Scientist: The surface our minibinder covers is a stretch of strands and loops on a lipocalin-like domain-containing protein from Flavobacteriaceae.

The target is: MKHIITISIIILTSCVGLKNVSNELAGKWECYHKELEDGTTKSTDLFSGEEFEYSCDGLIIELKSDFTGSESIGGITFEYKKNDSILNLGNRNYVIEKLTKTELVIRDYDSDGTNLSNFRQKFKKIE

The starting binder is: MPEELKAGDYTAYIFEVDSMGREYEVIIYKGDEIVLLSFLITETFDSLSLEEKREKFKKVVEKLQ

The predicted pose of the binder on its target:
Amino acid sequence: MKHIITISIIILTSCVGLKNVSNELAGKWECYHKELEDGTTKSTDLFSGEEFEYSCDGLIIELKSDFTGSESIGGITFEYKKNDSILNLGNRNYVIEKLTKTELVIRDYDSDGTNLSNFRQKFKKIE
Amino acid sequence: MPEELKAGDYTAYIFEVDSMGREYEVIIYKGDEIVLLSFLITETFDSLSLEEKREKFKKVVEKLQ
């Protein structure tokens, strides 16, 4: 476990220099809305026919200035980067539709057709 | 591996793509052709035995025909 601290210091030195000044992604982001790419907010259960709303309740993504991040439900940690409008969170790719100091809107980016559904998730910054 | 259900020529692949979501994503094939994209509520689906899942998928397939 203590070996992780050394790696983090190295990552900070190598990754933070030029991007830290303008990195509006850094912070804690709380998901408040989830929908399909076309704006649909509800679906039905295939087996029961029960209607449900898509939800991201409890999802907080922390993006650190050293280009590491975590998500709150699984406790999963990852590296992130932004290239133009494309945001990579570990192995997941998104299109940034909106990024302000207080709001982040991302849509699933399915460049090779492996996603069954493409969702839009809306986040507010909570520090 | 995604969970699979089979009935006749039909195969459902069921995925947990979003660890936060309360839904599984489902893709249903007939042979090699995609015939339906759908969803399942995770808590409800996980409460079913494998035998119950198979029987419910069989009923879905009957309606697709």

How do they meet?

Colleague: The binder's fourth strand hydrogen-bonds to the backbone at target Asp45 and Leu46, and its helices gather around target Phe47. Its strands also reach target Lys34, Phe52, Tyr54 and Leu116. All structures and outcomes here come from computation, with no laboratory measurement behind them. Each variant is made from, and compared with, the working design, meaning the best so far.

Scientist: What about E23R with L40A? Binder Glu23 forms a salt bridge with target Lys34 and touches Phe52 and Tyr54, while Leu40 rests on target Leu46 and Phe47.

Colleague: Predicted binding is reduced, and no reliable arrangement of the complex emerges. Either reversing the charge or removing nonpolar bulk could be responsible.

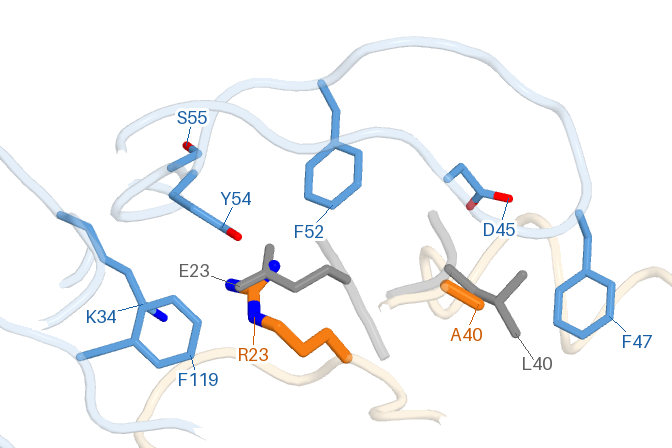
E23R and L40A near target Lys34, Phe47 and Tyr54, with old side chains gray, new ones orange and target residues blue. Only one of the repeated predictions is pictured each time, with dashes for its possible hydrogen bonds; the text goes by what most predictions agree on, which may be fewer bonds.

Scientist: And V17P with M20Y? In this binder loop, Val17 has no consistent partner and Met20 touches target Leu59.

Colleague: Predicted binding is improved, so both enter the working design. Tyr20 reaches target Leu59, Glu71 and Arg92, and Pro17 grazes Arg92. A ring with a polar tip may suit this mixed patch, though proline could also help by stiffening the loop.

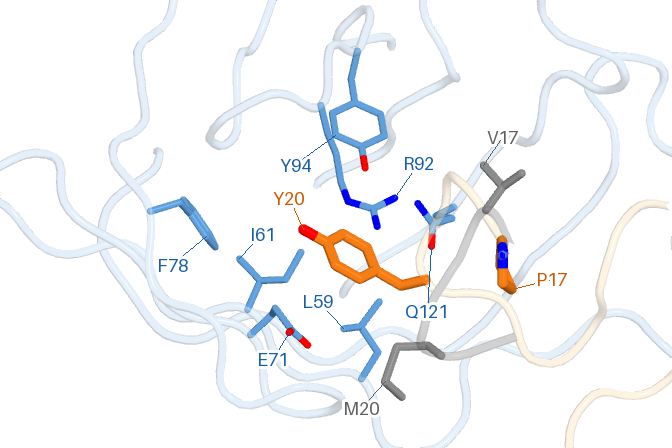
M20Y and V17P with target Leu59, Glu71 and Arg92.

Scientist: How does Y20E with F39T fare? Besides that tyrosine, it replaces binder Phe39, which pairs with the backbone of target Leu46 and contacts Phe52, Tyr54 and Phe119.

Colleague: It is expected to hurt. Glu20 touches only target Ile73. Thr39 keeps the backbone pairing and bonds to target Ser43 and Thr44, but the aromatic contacts go, as does binder Glu23's salt bridge. The new bonds probably cannot repay those losses.

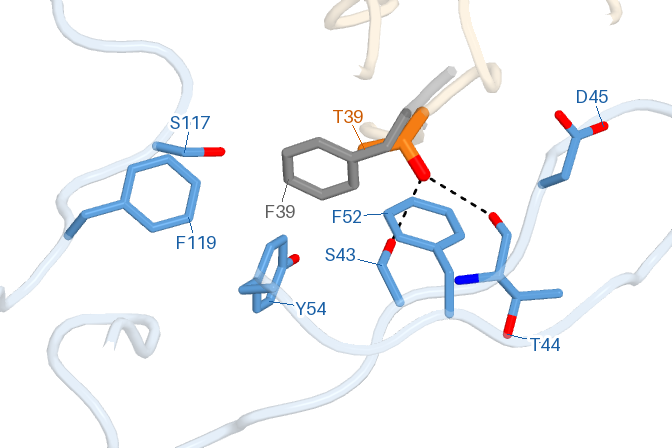
F39T with target Ser43, Thr44 and Phe52.

Scientist: In the binder's helices, Phe45 and Lys56 both lean on target Phe47. What do F45M and K56Y do?

Colleague: They are predicted to be severely damaging. The binder cannot be placed with confidence, perhaps because the pocket around target Phe47 changes shape.

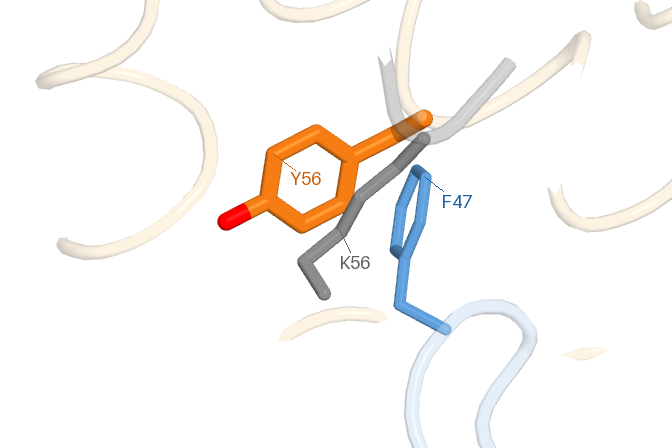
K56Y with target Phe47.

Scientist: What of E25K with F39E? On the binder's third strand, Glu25 touches target Leu116 and bonds to Ser117, while Phe39 lies against the target's aromatic cluster.

Colleague: The calculation favors this pair, and both are carried forward. Lys25 keeps those contacts and adds target Phe119. Glu39 retains the backbone pairing, still touches target Phe52 and Tyr54, and hydrogen-bonds to Ser43 and Tyr54. A carboxylate plausibly suits those hydroxyls, but either substitution could supply the gain.

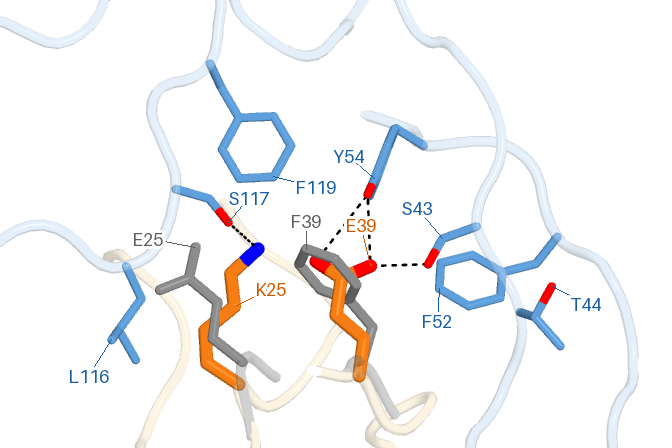
F39E and E25K with target Ser43, Tyr54 and Phe119.

Scientist: And Y20H with I27W? Binder Tyr20 now contacts target Leu59 and Glu71, and strand residue Ile27 meets target Leu116.

Colleague: Predicted binding is reduced. His20 trades target Glu71 for Ile73. Trp27 stays on target Leu116, but binder Phe15 loses it, possibly crowded out by the large ring.

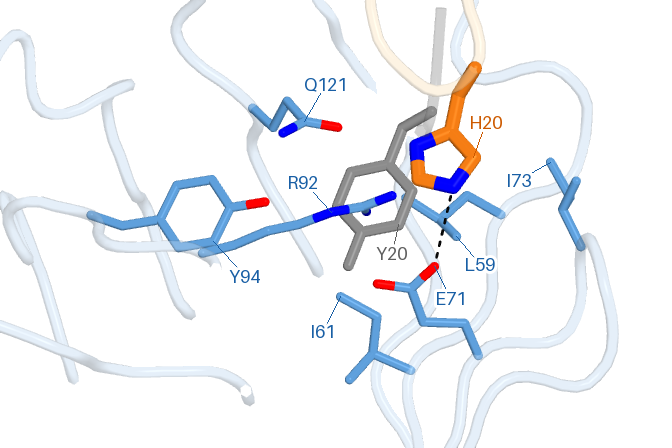
Y20H with target Leu59, Glu71 and Ile73.

Scientist: Binder loop residue Arg22 lies against target Asp57, and Phe45 against target Phe47. What follows from R22E with F45Y?

Colleague: The calculation disfavors them. Tyr45 keeps its contact, while Glu22 puts a negative charge beside target Asp57, so repulsion is a likely contributor.

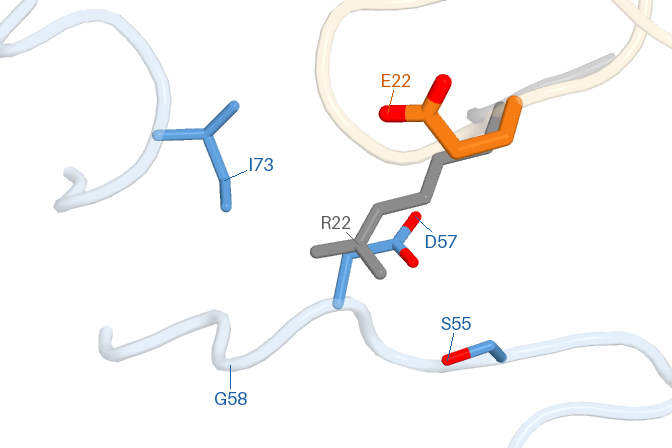
R22E with target Ser55 and Asp57.

Scientist: What about K53L with F57Y? In the binder's second helix, Lys53 only brushes target Phe47, whereas Phe57 rests against it.

Colleague: Predicted binding is sharply reduced, with no dependable structure to inspect. An added hydroxyl may be unwelcome in that nonpolar pocket, although losing the lysine could matter too.

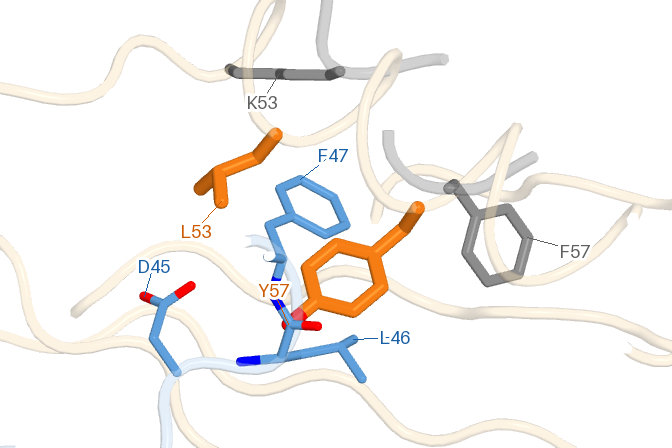
F57Y and K53L, overlaid on the earlier design's pose, with target Leu46 and Phe47.

Scientist: And R22Q with E39Y? Binder Arg22 touches target Asp57, and Glu39 bonds to target Ser43 and Tyr54.

Colleague: These are expected to hurt. Gln22 scarcely reaches target Lys34 and Asp57. Tyr39 contacts target Phe52 and Phe119 and bonds to Ser117, but gives up glutamate's side-chain bonds. New polar contacts elsewhere apparently do not compensate.

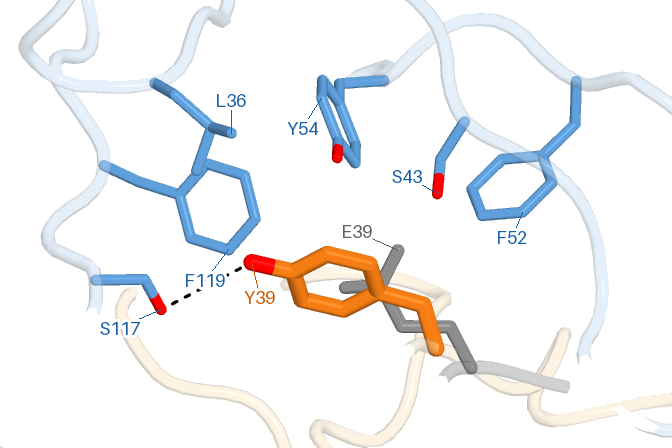
E39Y with target Ser43, Tyr54 and Ser117.

Scientist: Binder loop residue Asp18 sits near the like-charged target Asp108, and Lys25 contacts target Leu116, Ser117 and Phe119. How do D18K and K25P fare?

Colleague: They are predicted to be tolerated, with binding about unchanged, and are not carried forward. Lys18 meets target Asp108 and Asn115 and bonds to Asn118, while Pro25 keeps only target Ser117. Relief of repulsion may offset the lost packing.

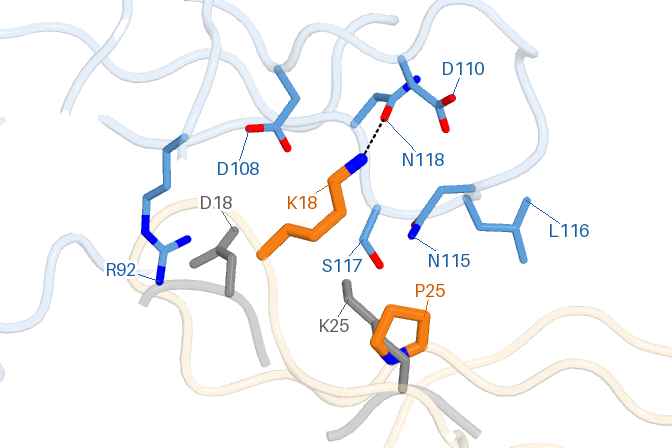
D18K and K25P with target Asp108, Ser117 and Asn118.

Scientist: What about F15L with E23D? Phe15, on the binder's second strand, touches target Leu116, and Glu23 pairs with target Lys34.

Colleague: The calculation strongly disfavors this variant. Leu15 hardly reaches its partner, and Asp23 keeps target Phe52 but loses Lys34 and Tyr54. Aspartate has the same charge but seems too short.

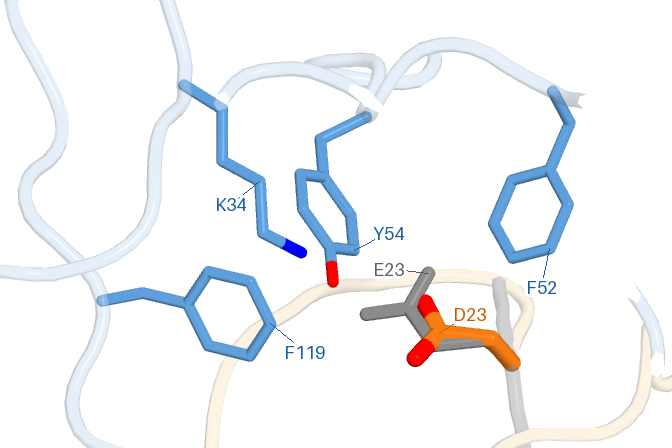
E23D with target Lys34, Phe52 and Tyr54.

Scientist: And Y20A with L36I? Binder Tyr20 covers target Leu59 and Glu71, while fourth-strand Leu36 skims target Leu46.

Colleague: Predicted binding is reduced. Ala20 merely grazes target Asp57 and Ile73, and Ile36 makes no lasting contact. A methyl group probably leaves the tyrosine's patch unfilled.

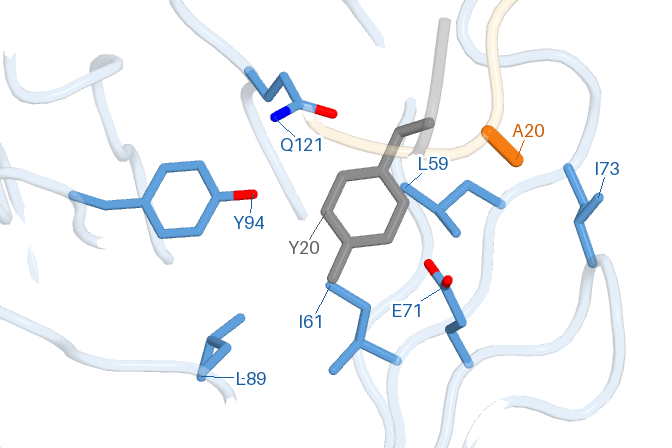
Y20A with target Leu59, Glu71 and Ile73.

Scientist: What happens with E23Q and I41F? Binder Glu23 has its salt bridge, and fourth-strand Ile41 touches target Asp45 and Phe52.

Colleague: They are expected to hurt badly. Neutral Gln23 retains only target Phe52. Phe41 keeps a backbone bond to target Asp45 but loses the packing. Both lost charge and poor ring fit could contribute.

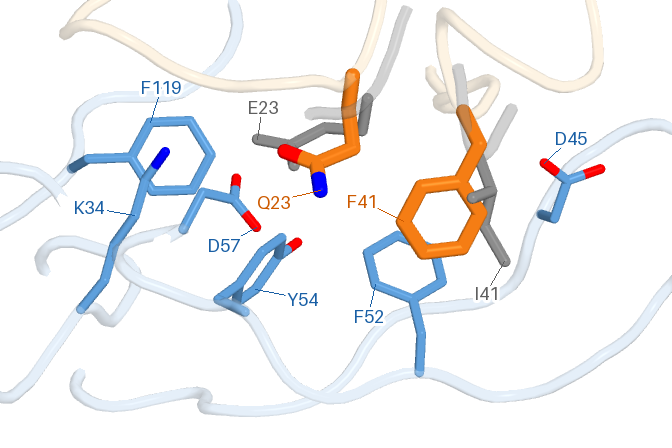
E23Q and I41F with target Lys34, Asp45 and Phe52.

Scientist: Suppose E23D comes with L36I, changing the binder residues that pair with target Lys34 and skim target Leu46?

Colleague: Predicted binding is greatly reduced. Ile36 has no stable partner. Asp23 touches both target Phe52 and Tyr54 but again lacks the salt bridge, suggesting that reach matters. Binder Glu39 also loses its bond to target Tyr54.

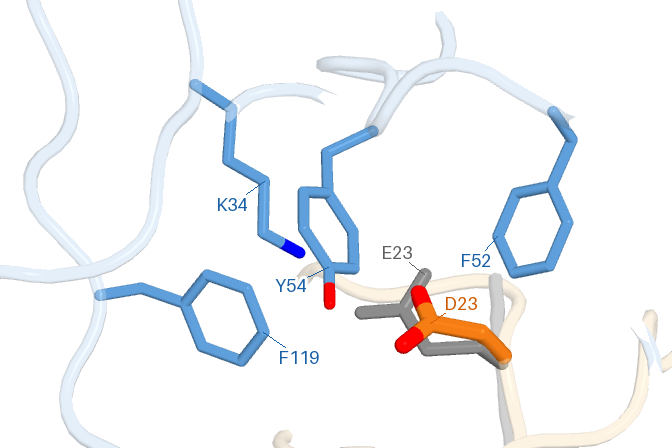
E23D with target Lys34, Tyr54 and Phe119.

Scientist: In the binder loop, Ser19 bonds to target Arg92, and Tyr20 lies on target Leu59 and Glu71. What of S19A with Y20L?

Colleague: The pair is predicted to be damaging. Ala19 loses the hydrogen bond, yet Leu20 nestles among target Leu59, Ile61, Tyr94 and Gln121. The missing hydroxyls may matter, but the contacts do not clearly explain this result.

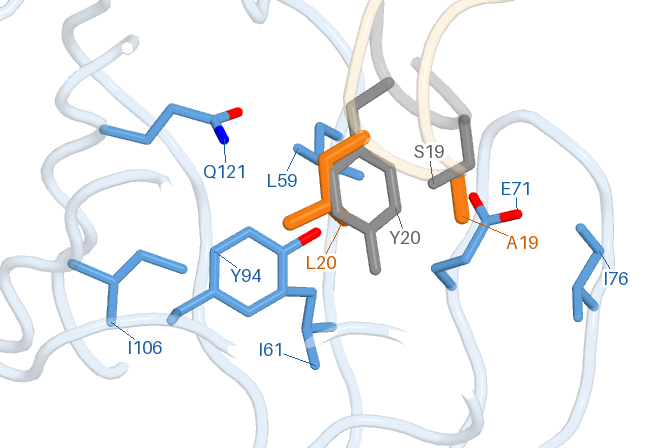
Y20L and S19A with target Leu59, Ile61 and Tyr94.

Scientist: And E39K with K53V? Binder Glu39 bonds to target Ser43 and Tyr54, and Lys53 lightly touches target Phe47.

Colleague: They are heavily disfavored by the calculation, and the binder's placement becomes uncertain. Lysine cannot accept glutamate's hydrogen bonds, and valine suits helices poorly, so either might be the cause.

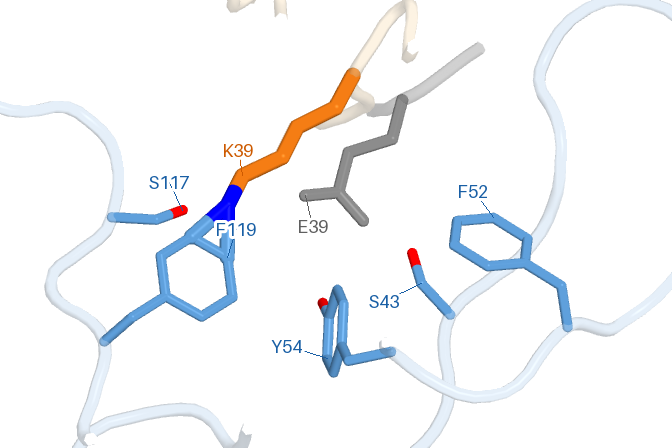
E39K with target Ser43 and Tyr54.

Scientist: What about I41L with T42K? Binder Ile41 contacts target Asp45 and Phe52, while Thr42, in the first helix, has no regular partner.

Colleague: Predicted binding is greatly improved, and both join the working design. Leu41 keeps the backbone bond to target Asp45 and lies against Glu50 and Phe52. Lys42 makes no persistent contact. Farther away, binder Pro17 gains contacts with target Arg92 and Phe119, while some others disappear. Leucine's shape may let the binder settle differently, but the local contacts hardly explain so large a gain.

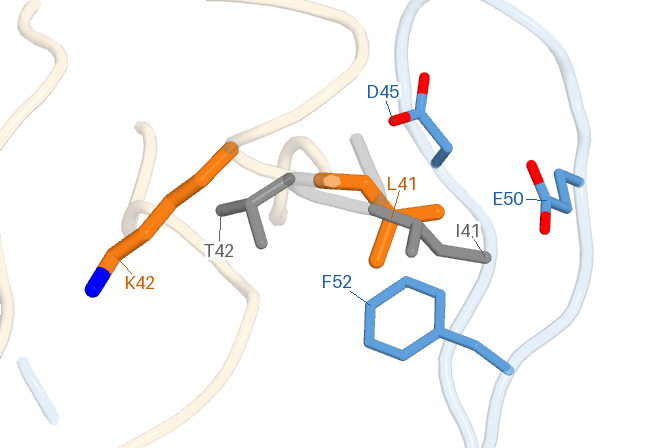
I41L and T42K with target Asp45, Glu50 and Phe52.

Scientist: Which design comes out best overall?

Colleague: That one, carrying V17P, M20Y, E25K, F39E, I41L and T42K. Its interface is confidently modelled, and its predicted binding is much improved over the start.

Its sequence is: MPEELKAGDYTAYIFEPDSYGREYKVIIYKGDEIVLLSELLKETFDSLSLEEKREKFKKVVEKLQ

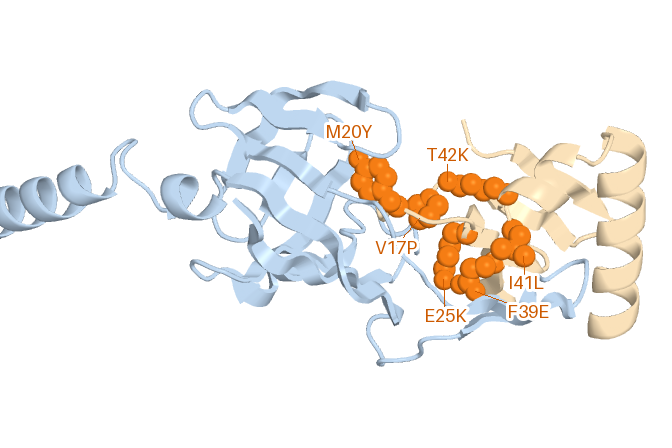
The final complex, with the target pale blue, the binder pale orange and side chains that differ from the start as orange spheres.

Scientist: So what does this target want from a binder?

Colleague: Substitutions come in pairs here, so single-position preferences are inferences. The predictions favor a strand bonded to target Asp45 and Leu46, with binder Leu40, Phe45, Leu48, Lys56, Phe57 and Val60 forming a largely nonpolar pocket for target Phe47. They favor glutamate at binder position 23, long enough to reach target Lys34, and at 39, accepting bonds from target Ser43 and Tyr54, alongside binder Lys25. They also favor binder Tyr20, with Pro17, over the mixed patch of target Leu59, Glu71 and Arg92, and binder Leu41, with Lys42, beside target Phe52.

They disfavor variants that shorten, neutralize or reverse binder Glu23, replace Tyr20 with smaller residues, or put threonine, tyrosine or lysine at 39. They likewise argue against placing an acid beside target Asp57 or disturbing the binder's phenylalanines around target Phe47.